Scientist: The target is a HicB-like antitoxin domain protein from candidate-phyla bacteria: MLTKSEQIKVKKLRNKFPQTIQAHIGRSKDGGFWAEIVTFHGCVTQAESFSELIDMINDAVRTYFGIPKKYLAYMPTYIPSLKAAQYFDAFPIQQKAEIKMRTSAVHEKAVR

The starting design is an 85-residue minibinder: MNEELVRKYLPPAIRIAMMKAGRLPSFPEFKAAGYIVSPRVERFILKKMKKIERALREGELSEEERKFLENAYEFLRQAVEEIRR

Here is the predicted structure of the unmutated complex.
């Protein structure tokens, strides 16, 4: 449970996250995915599936901003468009592409 | 650089940094270049470390191959240490 002071801190941390980010994504020869989040220098990650890659990208961005463990669950989440998700579901081995992802924080709030 | 060793023993995320540097950097050089190691990458790193341990114990390695794997292992060990801080 967050105090009022902690809620203010969460809002300040959330403000660090741009609405969109851009990443270079590829599939390695062994079938796994890698990502370089070009919006933030040095922010790289990997995954075994595209779905997992989305999770790993969000983990990497939160790490990039040094988000304290206590506040990780309160940070924005980047998701690809449905069109992009469909495209990458069958993405060929050793291919590379760019992807743009947007925050979905409004969706989480709107559901409540 | 031996591309088969890189593919076999290094996580893809680390390969990005290596490709930009033109060689396997030390872990301090990796950090100095601004690269990050996020906590959820740890399991991928541990898998590669296990593979390297096996290769060093059981493999028929040239001197060059052994040196590369020893350097890679030390890099990965330091990356795990950073994650666990």
């Amino acid at each position: 449970m967050l105090t009022k002071s902690e809620q203010i801190k969460v809002k300040k941390l959330r403000n660090k996250f741009p609405q969109t980010i851009q990443a270079h994504i590829g599939r390695s020869k062994d079938g796994g995915f890698w990502a370089e989040i070009v919006t933030f220098h040095g922010c790289v990650t990997q995954a075994e599936s595209f779905s997992e890659l989305i999770d790993m990208i969000n983990d990497a961005v939160r790490t990039y901003f040094g988000i304290p463990k206590k506040y990780l669950a309160y940070m924005p989440t980047y998701i690809p468009s449905l069109k992009a998700a469909q495209y990458f579901d069958a993405f060929p081995i050793q291919q590379k592409a760019e992807i743009k992802m947007r925050t979905s924080a409004v969706h989480e709030k709107a559901v409540r | 650089m031996n591309e088969e060793l890189v593919r076999k023993y290094l996580p893809p995320a680390i390969r990005i940094a290596m490709m930009k540097a033109g060689r396997l950097p030390s872990f301090p050089e990796f950090k100095a270049a601004g690269y990050i190691v996020s906590p959820r990458v740890e399991r991928f790193i541990l898998k590669k470390m296990k593979k390297i341990e096996r290769a060093l114990r059981e493999g028929e390695l040239s001197e060059e191959e052994r040196k590369f794997l020893e350097n890679a292992y030390e890099f990965l060990r330091q990356a795990v240490e950073e994650i666990r801080r």

Where do they meet?

Colleague: Binder helix 2 lies against the target strands carrying W34, E36 and V44 to Q46. A binder loop follows target G42, and binder helix 4 meets the target helix bearing E52, M56 and D59. All structures and outcomes here are computed predictions, untested by experiment.

Scientist: Do P12H and V41H reduce the binder's affinity?

Colleague: No, predicted affinity rises greatly, and this becomes the working design. In helix 2, proline only touches target Q46, while histidine adds a backbone hydrogen bond there and meets target W34. In helix 4, a valine grazing target T45 and M56 gives way to a histidine that hydrogen-bonds to T45. Either edit could account for the gain.

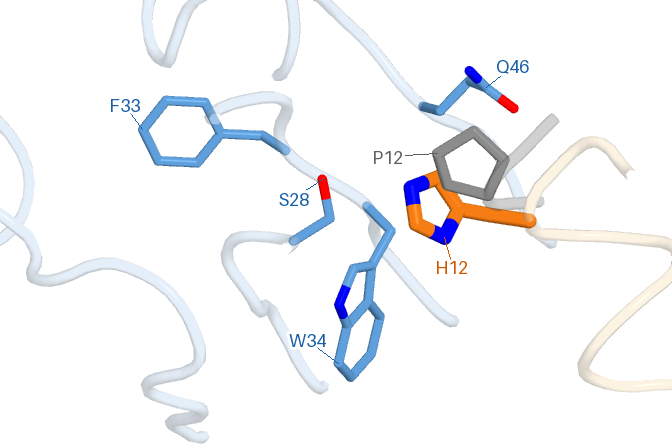
P12H near target W34 and Q46, with the old side chain gray, the new one orange and target residues blue. Only one of the repeated predictions is pictured each time, with dashes for its possible hydrogen bonds; the text follows the consensus of the predictions, so the two can differ.

Scientist: What consequence does R40K have?

Colleague: Predicted binding weakens, so arginine stays. Both side chains rest against target M56 and D59 from helix 4, and both are positive. Arginine's broader charged tip may suit this acidic helix better, but the contacts don't distinguish them.

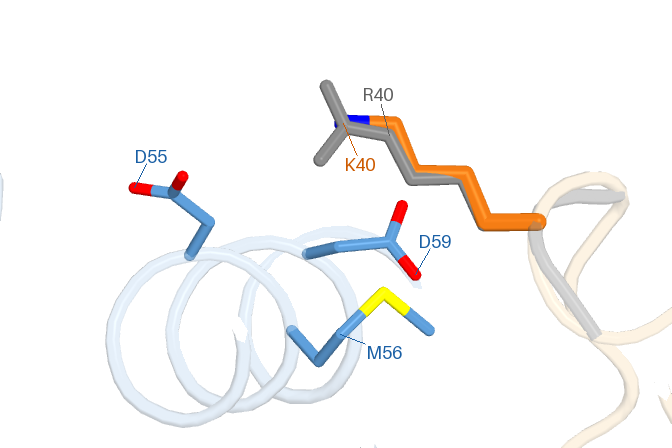
R40K beside target D55, M56 and D59.

Scientist: In what direction, if any, does F44H move binding?

Colleague: Sharply downward, in the prediction. The helix 4 phenylalanine covers target Q46 and A47, and with histidine the binder cannot be placed reliably. A smaller, more polar ring may cover that patch poorly.

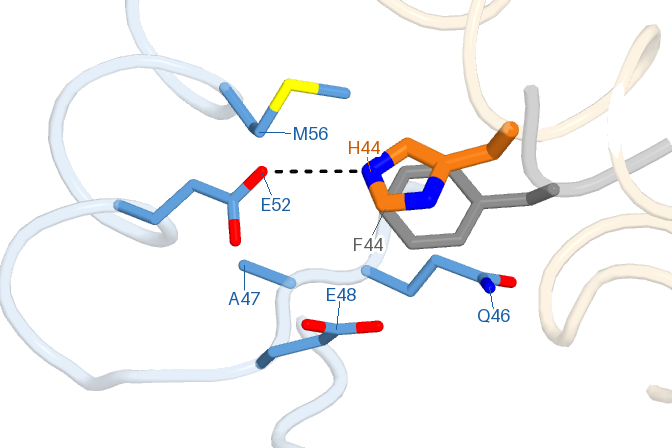
F44H near target Q46, A47 and E48.

Scientist: Does G34S make the association less stable?

Colleague: Yes, the modelled association is much less stable. Either loop residue only brushes target H41 and G42, but binder Y35 loses target V44, even as binder H41 settles against target T45. Glycine may allow a loop shape that serine resists.

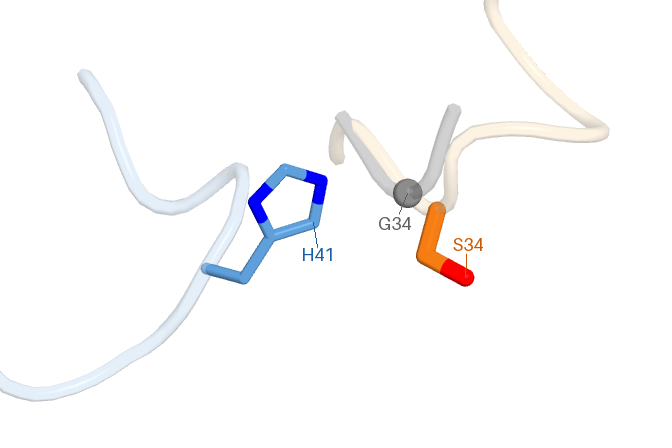
G34S beside target H41.

Scientist: Up, down, or flat: binding after P11N and R43Y?

Colleague: Far down, as computed, with no dependable bound structure. The loop proline hardly reaches target Q46, while the helix 4 arginine forms a salt bridge with target E52 that tyrosine cannot. Lost charge, lost rigidity or both could be responsible.

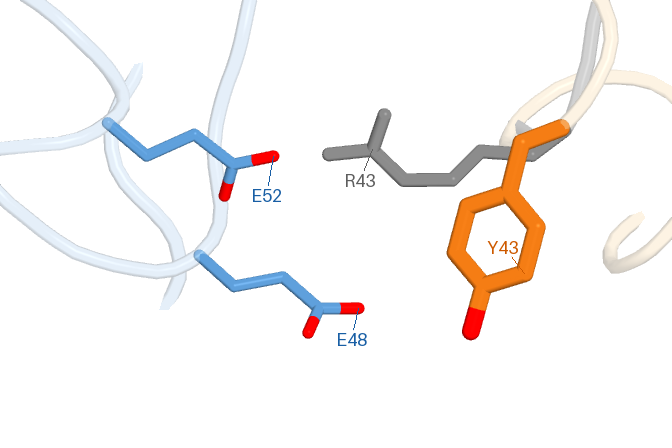
R43Y near target E48 and E52.

Scientist: Suppose someone swaps in S38A and H41V. Is that an upgrade?

Colleague: No, a predicted downgrade. In the loop, alanine touches target A60 and T63 but lacks serine's hydrogen bond to target D59. Restoring valine removes the bond to target T45. Binder H12 and A13 gain contacts, apparently too little to offset these polar losses.

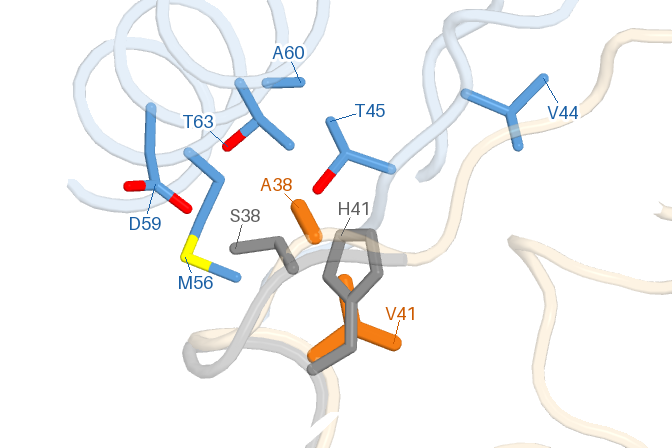
S38A and H41V among target T45, D59, A60 and T63.

Scientist: Do H12A and F44R reduce affinity?

Colleague: Yes, predicted affinity falls. Alanine keeps the backbone bond to target Q46 but loses target W34. Arginine trades contact with target A47 for a salt bridge to target E48. Binder R40 also gains a bridge to target D55, while binder R43 loses its own to target E52. New charge pairs evidently need not bring a net gain.

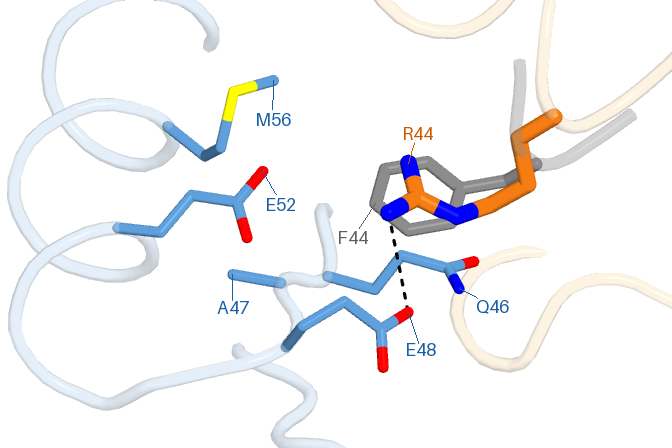
F44R near target Q46, A47, E48 and E52.

Scientist: What do A33S and R40K do to binding?

Colleague: It is predicted to become much weaker. Serine in helix 3 preserves alanine's backbone bond to target H41. Lysine stays against target M56 and D59 and adds a backbone bond to the latter. The drop exceeds that of R40K alone, and the contacts don't explain why.

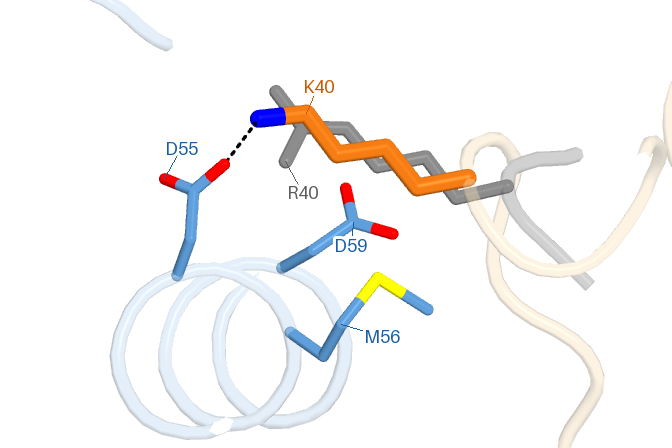
R40K with target D55, M56 and D59.

Scientist: Which way, if any, does Y35K move binding?

Colleague: Steeply downward, by the prediction, and the binder's placement becomes uncertain. The loop tyrosine lies over target G42 and V44. A flexible, charged lysine is probably a poor substitute for a broad ring on that largely nonpolar surface.

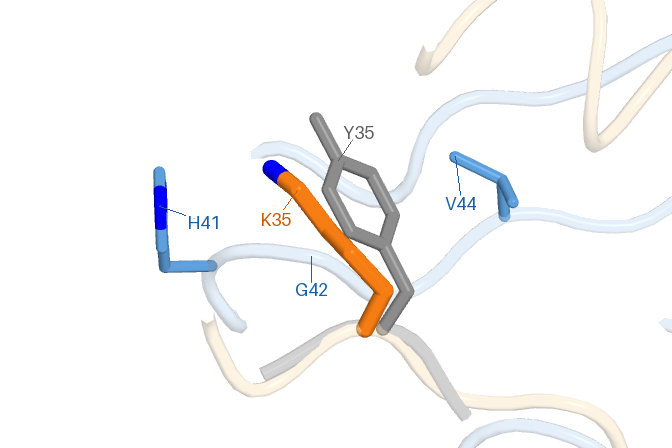
Y35K beside target H41, G42 and V44.

Scientist: Do H12A and I16A destabilize the association?

Colleague: Yes, it is expected to be far less stable, and no convincing complex emerges. In helix 2, the histidine meets target W34 and Q46, and the isoleucine meets target E36 and V44. Trimming both to methyl groups probably leaves those strands poorly covered.

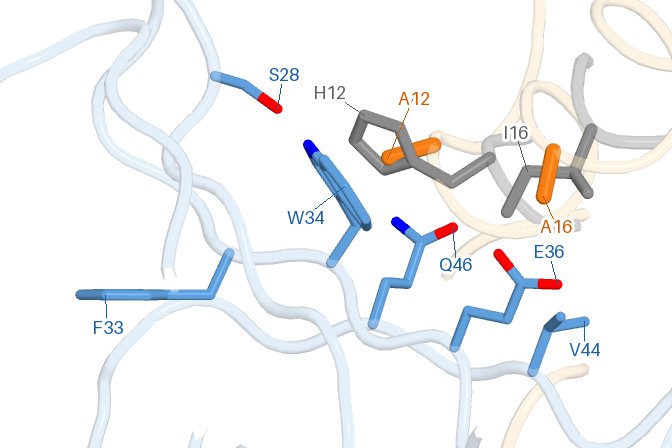
H12A and I16A facing target W34, E36, V44 and Q46.

Scientist: Up, down, or flat after I36M and K47H?

Colleague: Predicted binding is far down. Methionine retains the loop isoleucine's contacts with target A60, T63 and Y64, but loses target C43 and the backbone-to-backbone bond with target G42. In helix 4, lysine only skims target E48, and histidine finds no lasting partner. The loop edit seems the likelier cause, though it isn't isolated.

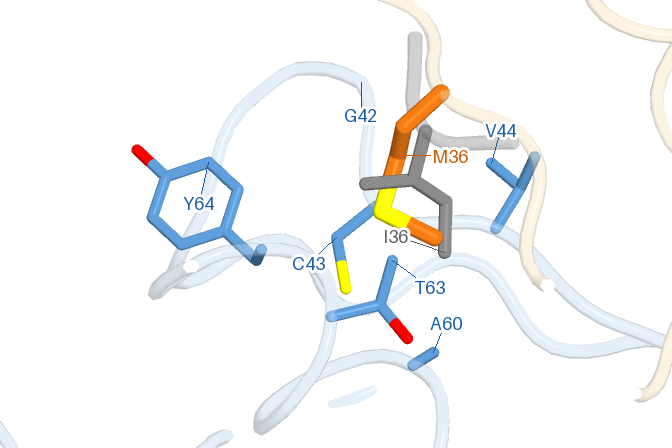
I36M among target G42, C43, A60, T63 and Y64.

Scientist: Would R40S be an upgrade?

Colleague: No, a large predicted downgrade. Serine still touches target M56 and D59 and even adds hydrogen bonds to D59, so the contacts don't account for it. Together with R40K, this suggests that both arginine's charge and its shape matter.

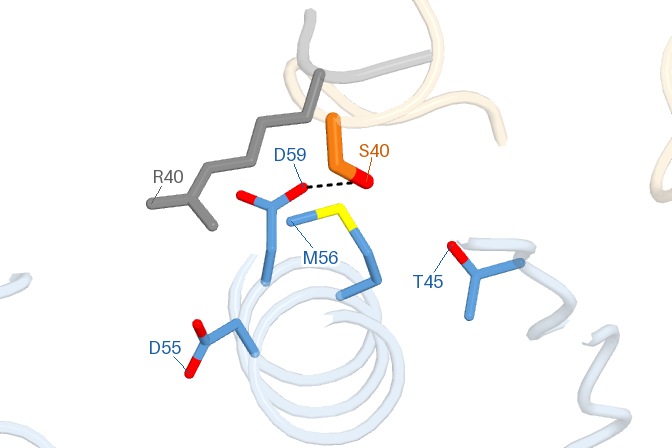
R40S near target D55, M56 and D59.

Scientist: Do H41S and N71E lower affinity?

Colleague: Yes, computed affinity drops greatly. Serine loses histidine's bond to target T45, perhaps for lack of reach. Binder K20 also loses its salt bridge to target E36, and binder Y35 leaves target V44. Binder position 71, in helix 5, has no persistent contact either way, though added negative charge could matter near an acidic target.

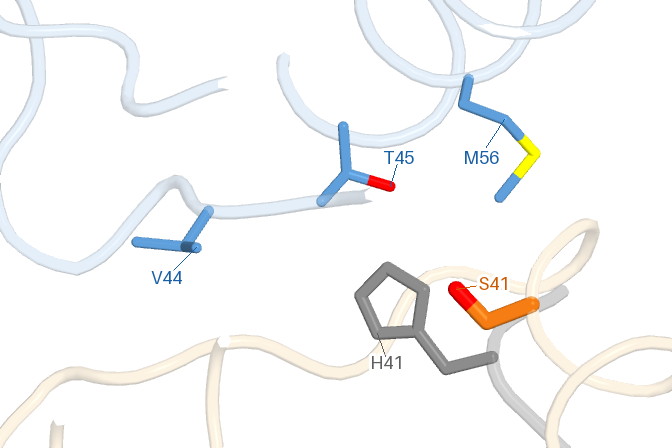
H41S beside target V44, T45 and M56.

Scientist: What follows from Y35H with H41S?

Colleague: Much weaker predicted binding. The new loop histidine only grazes target G42 and misses target V44, and the bond to target T45 disappears again. Binder H12 picks up target E36 and V44, but binder I16, K20 and A33 each lose a contact, suggesting a wider shift.

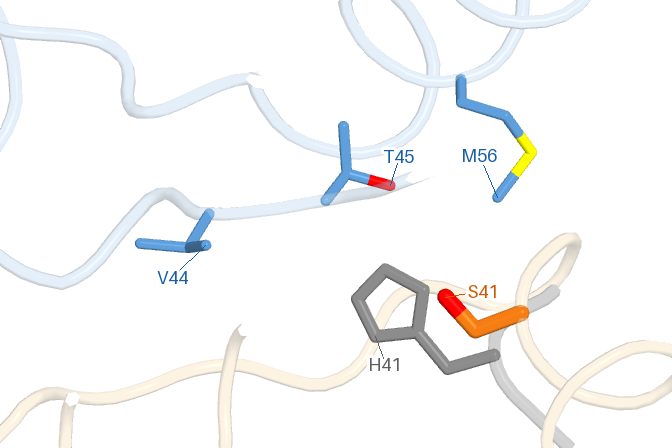
H41S with target V44, T45 and M56.

Scientist: In what direction do H12L and I16W move binding?

Colleague: Strongly downward, as modelled. Leucine keeps histidine's partners and adds target S28, while tryptophan keeps isoleucine's and adds target W34. Binder R7 and A13 gain interactions too. The contacts leave the loss unexplained, although the bulky tryptophan might fit awkwardly.

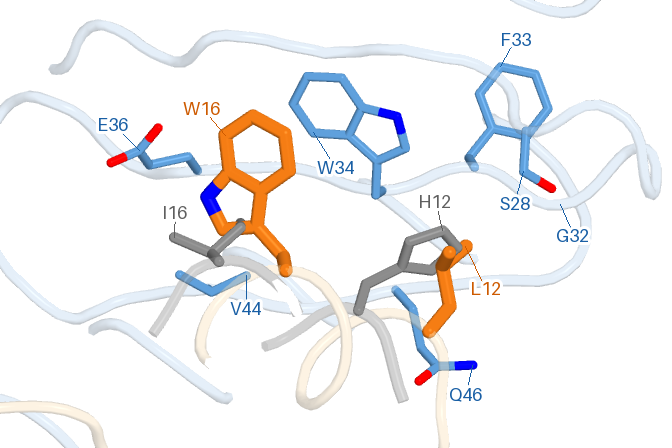
H12L and I16W facing target S28, W34, E36, V44 and Q46.

Scientist: Does A13L make the association less stable?

Colleague: No, it is predicted to be more stable, and A13L joins P12H and V41H in the working design. Alanine in helix 2 touches only target V44. Leucine spans target V44, T45 and Q46, with a backbone bond to Q46. Its larger nonpolar side chain probably fills spare room, although binder I36 loses target C43.

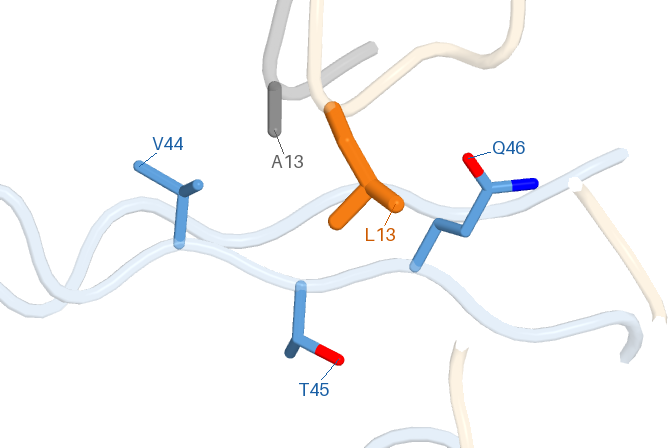
A13L against target V44, T45 and Q46.

Scientist: Up, down, or flat after K20R and A33S?

Colleague: Predicted binding is about flat, so neither is kept. Arginine in helix 2 maintains lysine's salt bridge to target E36, and serine maintains the backbone bond to target H41. Both seem to preserve the relevant chemistry here.

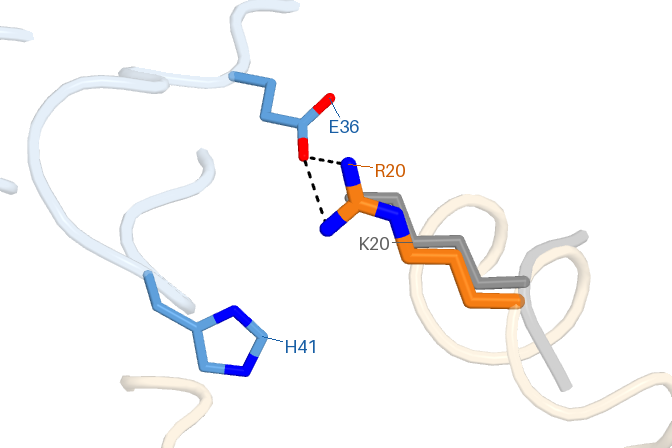
K20R near target E36 and H41.

Scientist: Is F44H an upgrade with L13 now in the binder?

Colleague: No, again a large predicted downgrade. Histidine hydrogen-bonds to target Q46 instead of covering Q46 and A47. Binder I36 loses target A60 and T63, and binder R43 loses a bridge to target E48. A polar bond seems unable to replace the phenyl ring's fit.

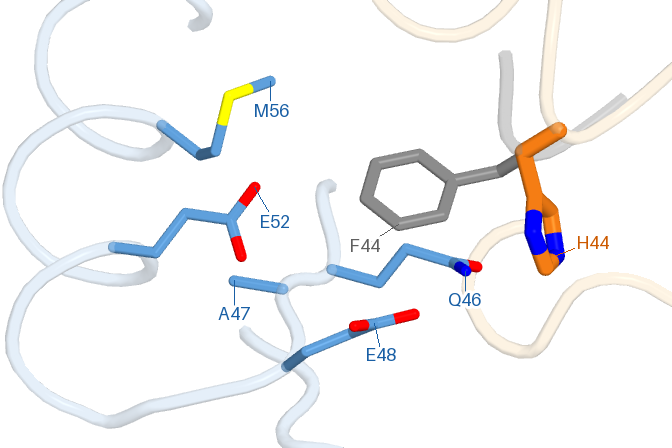
F44H beside target Q46, A47 and E48.

Scientist: Do K20A and R40S reduce affinity?

Colleague: Yes, predicted affinity falls steeply, leaving no trustworthy arrangement. Alanine cannot form lysine's bridge to target E36, and serine removes the positive charge beside target D59. R40S alone is already very costly, so K20A's share is unclear.

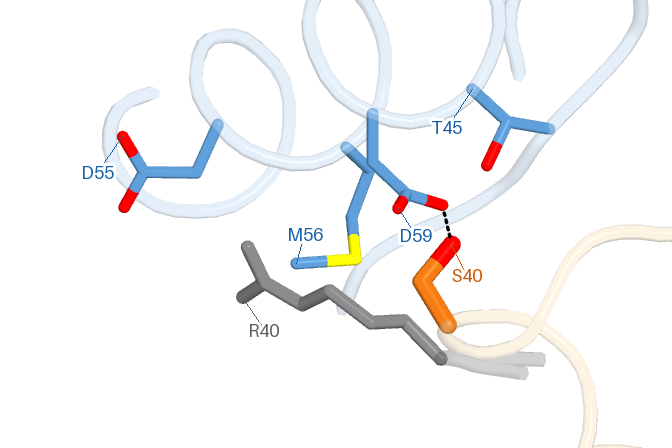
R40S among target T45, D55, M56 and D59.

Scientist: Which design is best overall?

Colleague: The one carrying P12H, A13L and V41H, which has a confidently modelled interface and is predicted to bind far better than the start: MNEELVRKYLPHLIRIAMMKAGRLPSFPEFKAAGYIVSPRHERFILKKMKKIERALREGELSEEERKFLENAYEFLRQAVEEIRR

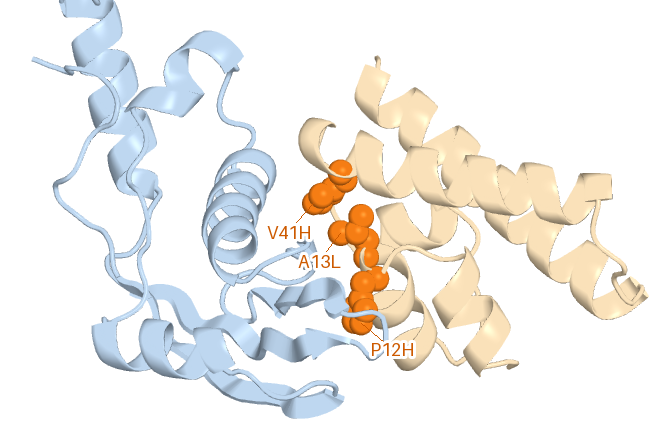
The final complex, with the target pale blue, the binder pale orange and the side chains from P12H, A13L and V41H as orange spheres.

Scientist: So what does this target want from a binder?

Colleague: Along the target strands, the predictions favor nonpolar or aromatic cover from binder L13, Y35 and F44. Beside the acidic target helix they favor arginine at binder 40, and in the binder loop, glycine at 34.

Other preferences rest on paired edits and are less certain. They include histidine at binder 12 against target W34, histidine at binder 41 bonding to target T45, and isoleucines at binder 16 and 36. Binder S38 offers a hydroxyl to target D59, and positive side chains at binder 20 and 43 pair with target glutamates.

The predictions argue against histidine at binder 44, lysine at 35, serine at 34, and lysine or serine at 40. They also caution against choosing by contacts alone, since several designs gain interactions and still fare worse.